Minibinder variants against adenylyl-sulfate kinase

The target is adenylyl-sulfate kinase from a Deltaproteobacteria bacterium.

Target sequence: MDVADAIAARLGVRRVPTETLDGRTPGIEALRGDGVAGRVAFVASTLARHGVATVVAVPADRRADREHARTLLERMIEVYVRSAGGVPRPGYEPPERPEVEIVAPEPGGVDRTLRTLEILKLLPPGGDTPYSEEEEREVLRRLKGFGYV

Starting binder sequence: QPRPGNSPRLRRFFAKLARELEREARQWAAERRARGDDDDAGKMSPEEEFEMFKRVFSRLAAELEEEERRQ

The predicted pose of the binder on its target:
């Protein structure tokens, strides 16, 4: 899966200090298992206090765990990546209101993620063009139920 | 260009975190056994596990920050 790597690379181009937590992270086993989202969120909140963004690609199957993670972070963007026509693996609970949904191999899903961060003011504008009023209204409409606006 | 997940200090940090969490879990279990409480009902609750995680992580993070200040 390359979405998290692509996001991290785009943040790097924008000179955002970034750390990725995924299966390649030494010691990632200490975070895995039931409650992984909460543990990862605590790490991310600590890094955020030091100005470091965290991109997470560690499986967290339960919605309740991911919602607990949201309570630990001032801002969290959930990116749900699925394949067209794919069935979620057993035990995984798809998010009901992800901030971004990417149907792989959809082009532009990473771009939408960066735009979402820009609109939420978690990332300064630095892309190719300013987002339009229509684009901003659409993003805010999708996020209305999450308390971001 | 940042190298996510490739920082040698952070990799060492997470490796140490894993060892310290395992050590703390073993100590917790040993203390319960010493009290004679060794059945499955003595498993650490999810809340206890999260509190242990926060303590160990915060301690190691503070140690790393102190190392940075000494440079």

Every structure and every effect on binding described here is a computational prediction, not a measurement.

The first variant makes three changes to the binder: Leu10Met, Phe50Tyr and Phe57His. The predicted outcome for binding is a decline. In the starting design, Leu10 lies against target Glu19, Phe50 against target Gly38, Arg39, Phe42, His68 and Leu72, and Phe57 against target Phe42, Val43 and Thr46. The variant has no reliable pose, so its contacts are unknown, but polar groups on both rings may suit this largely nonpolar surface poorly.

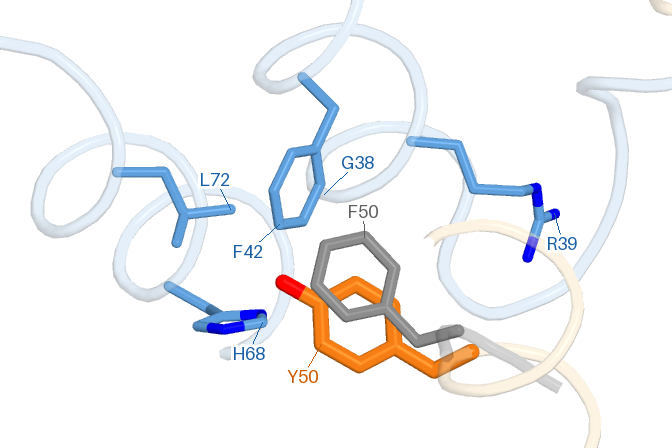
Phe50Tyr beside target Arg39, Phe42 and His68, with the old side chain gray, the new one orange and target residues blue. Only one of the repeated predictions is pictured each time, with dashes for its possible hydrogen bonds; the text follows the consensus of the predictions, so the two can differ.

Applied to the starting design, Phe53Lys, Lys54Met and Glu65Asn strongly disfavor predicted binding. Binder Phe53 covers target Leu31, Arg39, Phe42 and Val43, Lys54 leans on target Phe42, and Glu65 hydrogen-bonds to target His50. No dependable pose remains. Lys53 is the likeliest culprit, since it brings a positive charge to a hydrophobic patch beside an arginine.

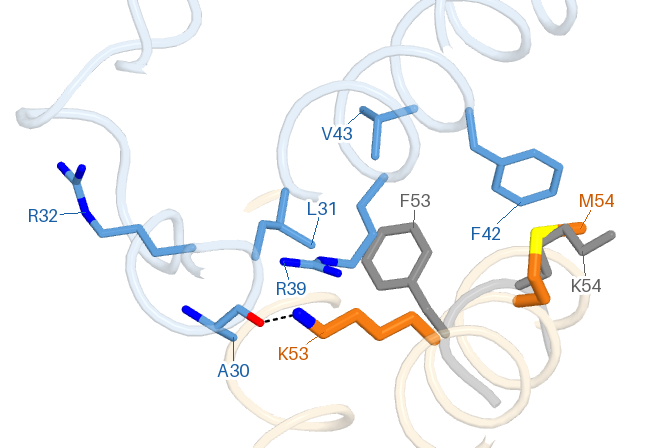
Phe53Lys and Lys54Met near target Leu31, Arg39, Phe42 and Val43.

Computed for Pro4Asn, Leu17Met and Ser58Trp: much weaker binding to the target. The original residues only graze target Ala8, Leu31 and Phe42, respectively, and the variant cannot be placed with confidence. Such light contacts do not explain so large a loss.

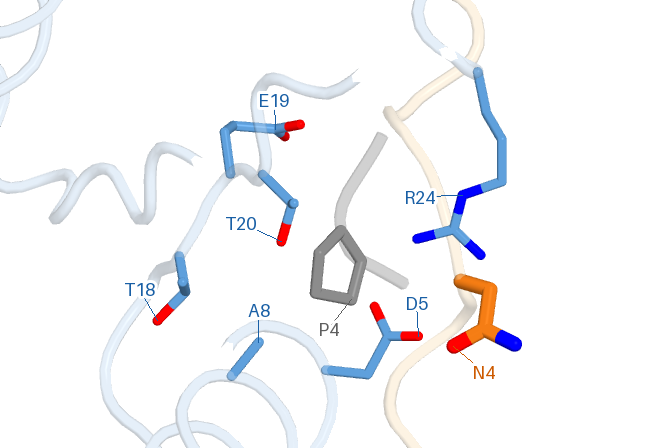
Pro4Asn near target Asp5, Ala8 and Thr18, with the variant laid onto the earlier design's pose.

Phe50Ser, Lys54Met and Phe57Ile together greatly weaken predicted binding. All three positions in the binder's second helix contact target Phe42, and the variant's placement is uncertain. Serine offers almost no hydrophobic surface and isoleucine lacks a flat ring, so lost aromatic packing is a plausible cause.

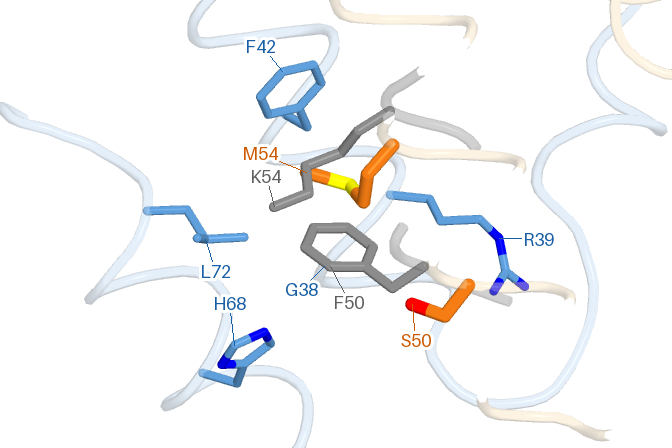
Phe50Ser and Lys54Met near target Gly38, Arg39 and Phe42.

The modelled grip of the Arg11Ile, Phe50Tyr and Glu65Asn variant on the target loosens. Ile11 keeps the contact with target Pro26, and Asn65 still hydrogen-bonds to target His50, though it no longer packs there. Tyr50 retains only target His68 among the former partners of Phe50, and binder Phe53 leaves target Val43. These losses appear to outweigh gains elsewhere, including a hydrogen bond from binder Ser7 to target Glu19.

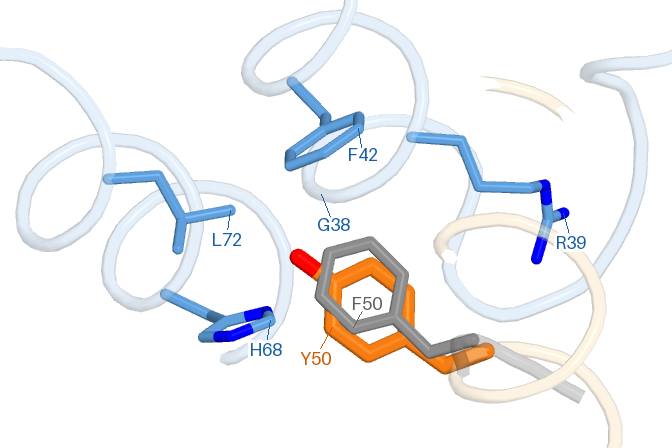
Phe50Tyr with target Gly38, Arg39, Phe42, His68 and Leu72.

Another variant introduces Phe14Pro, Ala18Leu and Lys54Arg. The computed result is a decline in binding. Binder Phe14 rests on target Leu21, Thr25 and Val43, while Ala18 skims target Gly27 and Ala30. The new pose is unresolved, but proline removes the ring and could also disrupt the binder's first helix.

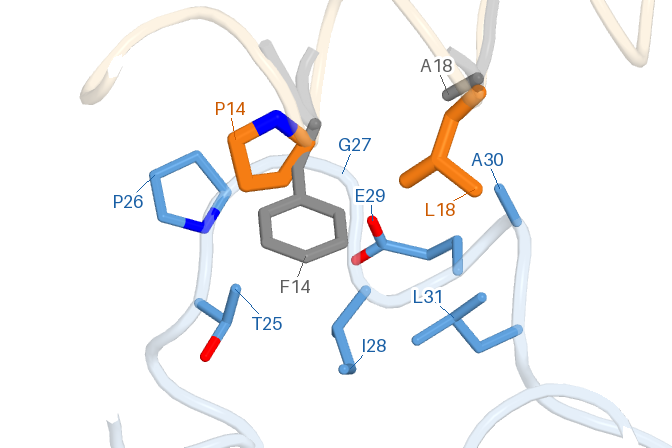
Phe14Pro and Ala18Leu near target Thr25, Gly27 and Ala30, with the variant laid onto the earlier design's pose.

Applied to the starting design, Arg11Tyr, Ala25Tyr and Ala61Met strongly favor predicted binding. Tyr11 sits on target Pro26 as arginine did, and rings generally stack well on proline. Met61 reaches target Thr46 where alanine made no steady contact, while position 25 makes none before or after. The pose shifts: binder Asn6 meets target Glu19, binder Phe14 and Ala18 settle on target Pro26, and binder Leu21 leaves target Ala30. Added nonpolar packing probably helps, though no single mutation can be credited. This variant becomes the current lead, carrying all three forward.

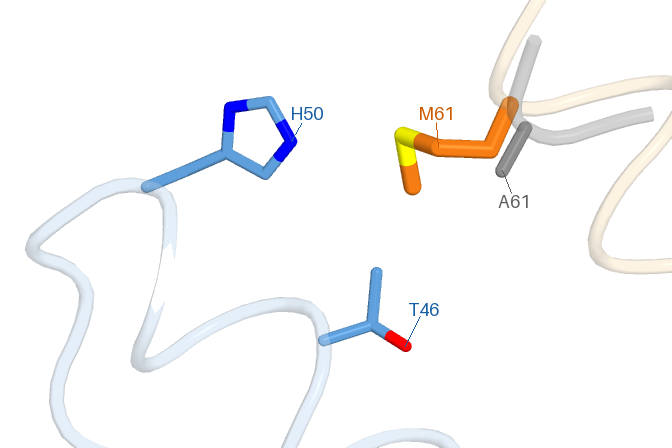
Ala61Met beside target Thr46 and His50.

Computed for Arg9Ala, Phe13Leu and Ala15Glu on the current lead: tighter binding to the target. Ala9 brushes target Gly145 and Phe146, where arginine had no steady contact. Glu15 lies against target Pro26, presumably through its methylene groups, where alanine hardly reached. Position 13 has no stable target contact in either form. The closer fit may account for the gain, and all three mutations join the current lead.

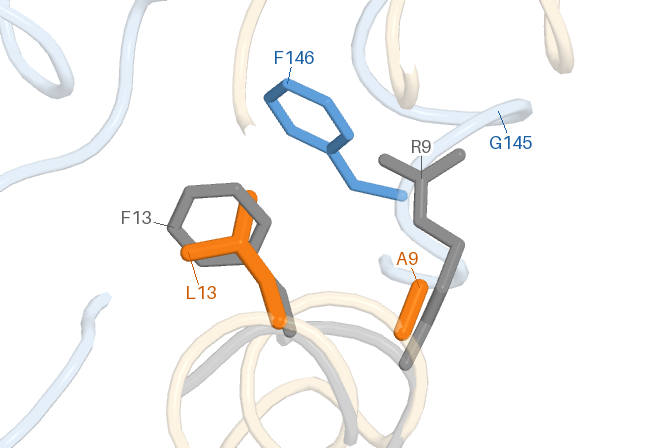
Arg9Ala and Phe13Leu with target Gly145 and Phe146, the old binder laid onto the new pose.

Asn6Gln, Phe14Arg and Phe50Asp sharply weaken predicted binding. In the current lead, Asn6 hydrogen-bonds to target Glu19 and the backbone of target Thr20. Binder Phe14 covers target Leu21, Thr25, Pro26 and Val43, and binder Phe50 covers target Gly38, Arg39 and Phe42. The variant finds no convincing pose, probably because charges replace hydrophobic anchors on both helices.

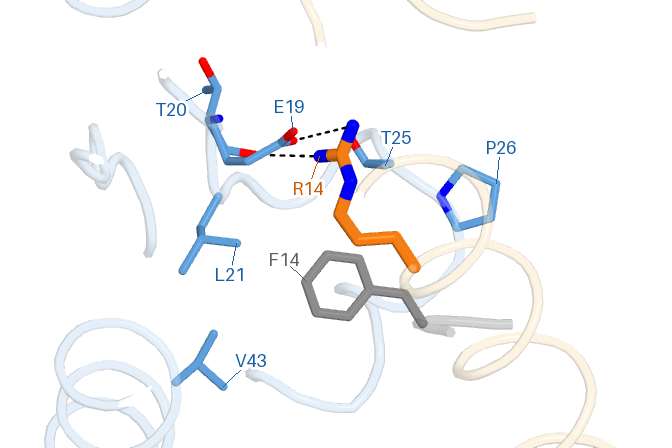
Phe14Arg among target Leu21, Thr25, Pro26 and Val43.

The predicted grip of the Gly5Ala, Ala9Gln and Glu49Lys variant loosens greatly. Binder position 5 loses its light contact with target Thr18 and Tyr148, position 9 with target Gly145 and Phe146, and position 49 with target Arg39. The pose shifts, breaking the salt bridge from binder Arg3 to target Asp5. Binder Ser7 also loses its hydrogen bond to the target Phe146 backbone and its contact with target Tyr148. Larger side chains at 5 or 9 may unseat this end of the binder.

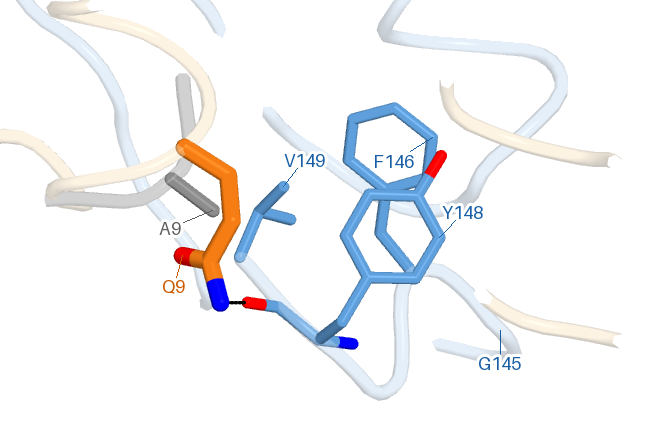
Ala9Gln near target Gly145, Phe146 and Tyr148.

The current lead next receives Leu10Arg, Glu15Asp and Ser58Ala. The expected outcome for binding is a decline. Arg10 forms a salt bridge with target Glu19 and touches target Val52, but gives up the leucine's packing on target Leu47 and Tyr148. The shorter Asp15 only skims target Pro26, and Ala58 loses a faint contact with target Phe42. Binder Ser7 and Leu64 also lose contacts around target Phe146. The new charge pair apparently cannot make up for these losses.

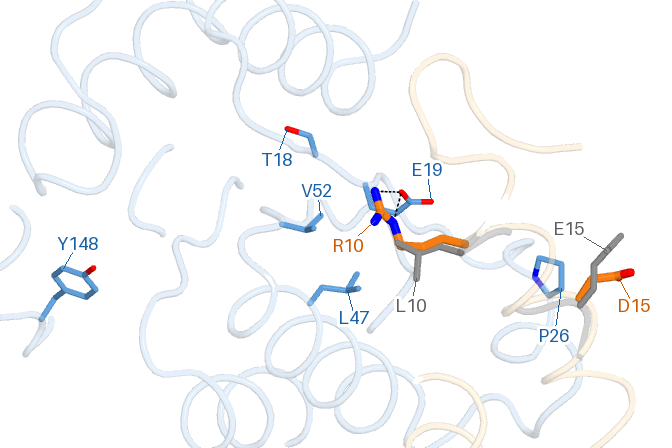
Leu10Arg and Glu15Asp with target Glu19, Pro26, Leu47 and Tyr148.

Applied to the current lead, Asn6Gln, Phe57Gln and Glu68Ile heavily disfavor modelled binding. They alter the hydrogen bonder at target Glu19 and Thr20, the ring on target Phe42, Val43 and Thr46, and the side chain lying along target Gly145 and Phe146. No trustworthy pose emerges. Losing the ring may matter most, as histidine and isoleucine at 57 also accompany predicted declines, although Gln6 has now twice appeared in a large one.

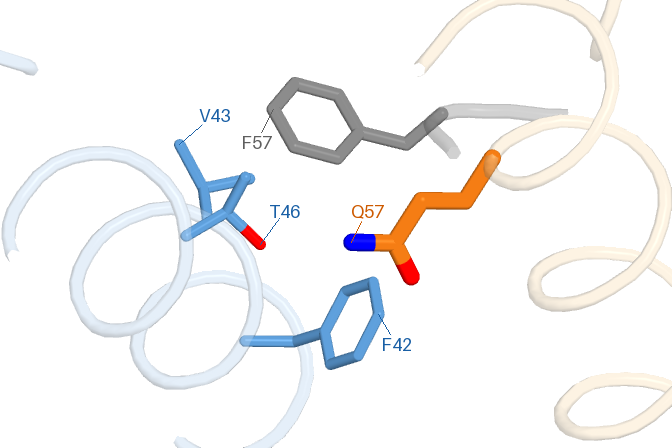
Phe57Gln beside target Phe42, Val43 and Thr46, with the variant laid onto the earlier design's pose.

Computed for Phe14His, Glu65Pro and Glu68Gln: weaker binding to the target. His14 keeps target Thr25 and Pro26 but loses the hydrophobic Leu21 and Val43, suggesting that a smaller, polar ring fills the site poorly. Pro65 forfeits the hydrogen bond to target His50 and may distort the second helix. Gln68 has no steady contact, and binder Leu10 leaves target Tyr148.

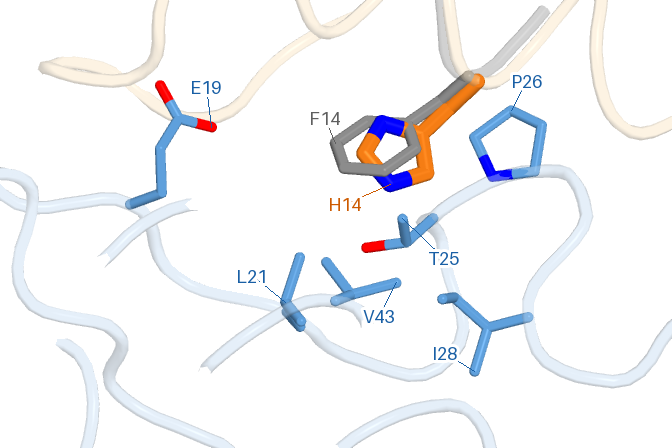
Phe14His among target Leu21, Thr25, Pro26 and Val43.

Leu21Met, Glu49Leu and Glu68Asp weaken predicted binding. Met21 and Leu49 both settle on target Ala30, replacing faint contacts with target Gly27 and Arg39. Asp68 only grazes target Arg142 and Gly145, losing Phe146. Binder Phe50 gains target Leu31 but leaves Gly38, binder Phe14 leaves target Val43, and binder Asn6 loses its bond to target Thr20. Extra packing at the edge seems a poor trade for these established contacts.

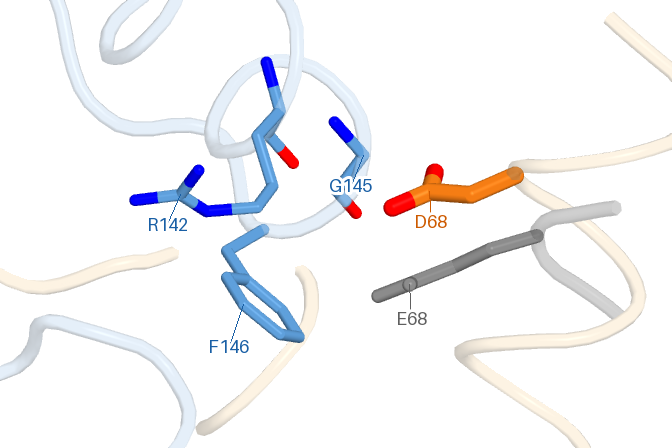
Glu68Asp near target Arg142, Gly145 and Phe146.

The computed grip of the Arg3His, Leu10Val and Lys54Val variant loosens markedly. His3 hydrogen-bonds to target Asp22 and Arg24 but lacks the arginine's salt bridges to target Asp5 and Asp22. Val10 keeps target Glu19 yet falls short of Leu47 and Tyr148, while Val54 still touches target Phe42. Binder Ser7 and Leu64 again lose contacts around target Phe146, as in the Arg10 variant, suggesting that Leu10 helps seat this region.

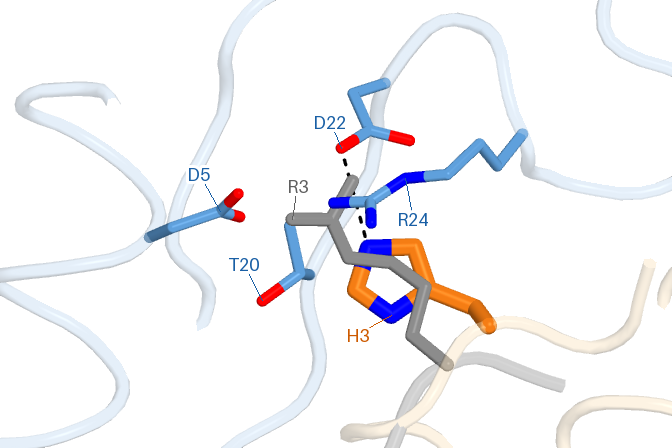
Arg3His with target Asp5, Thr20, Asp22 and Arg24.

A further variant carries Ala9Trp, Met61His and Glu68Phe. The predicted outcome for binding is essentially no change. In a shifted pose, Trp9 packs against target Leu47 and His50. His61 keeps target Thr46 and hydrogen-bonds to His50, but loses the contact that methionine makes with target Phe146 in the current lead. Phe68 makes no steady contact. Binder Phe14 and Leu17 gain target Leu31 and Ala30, respectively, while binder Asn6 and Ser7 lose hydrogen bonds. Gains and losses seem to cancel, and the current lead stands.

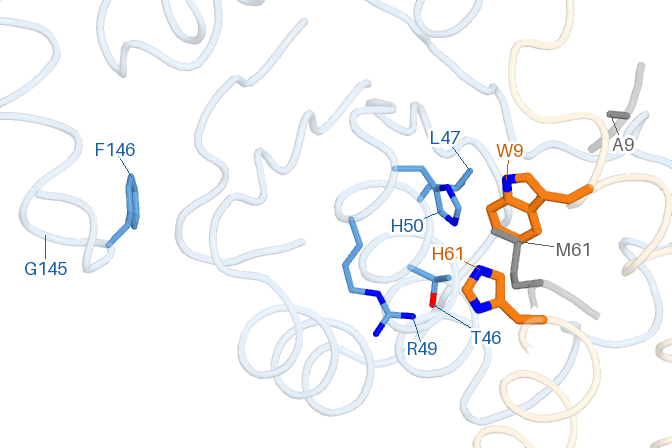
Met61His and Ala9Trp near target Thr46, Leu47, His50 and Phe146.

The best design overall carries Arg9Ala, Arg11Tyr, Phe13Leu, Ala15Glu, Ala25Tyr and Ala61Met. It is predicted to bind far better than the starting design, with a confidently modelled interface.

Final binder sequence: QPRPGNSPALYRLFEKLARELEREYRQWAAERRARGDDDDAGKMSPEEEFEMFKRVFSRLMAELEEEERRQ

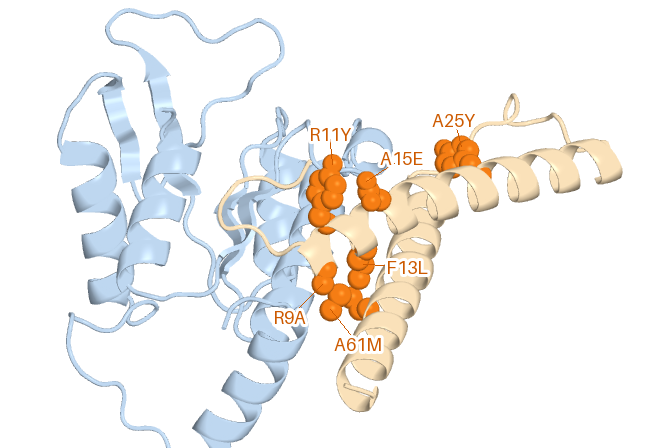
The whole final complex, with the target pale blue, the binder pale orange and side chains that differ from the start shown as orange spheres.

The predictions favor a hydrophobic core of binder phenylalanines: Phe50, Phe53 and Phe57 around target Phe42, and Phe14 on target Leu21, Pro26 and Val43. They also favor leucine at 10 for target Leu47 and Tyr148, Tyr11 and Glu15 against target Pro26, and a long side chain such as Met61 spanning target Thr46, His50 and Phe146. At the rim, they favor Arg3 for target Asp5 and Asp22, the short hydrogen bonders Asn6 and Ser7 near target Glu19, Glu65 for target His50, and Glu68 along target Gly145 and Phe146. Position 9 need not be small, since tryptophan is tolerated in a different pose.

Every mutation was tested in company, so these preferences are inferences. The predictions argue against polar, charged or smaller replacements for the core phenylalanines, proline within either helix, and gaining a salt bridge or edge contact at the expense of existing hydrophobic packing.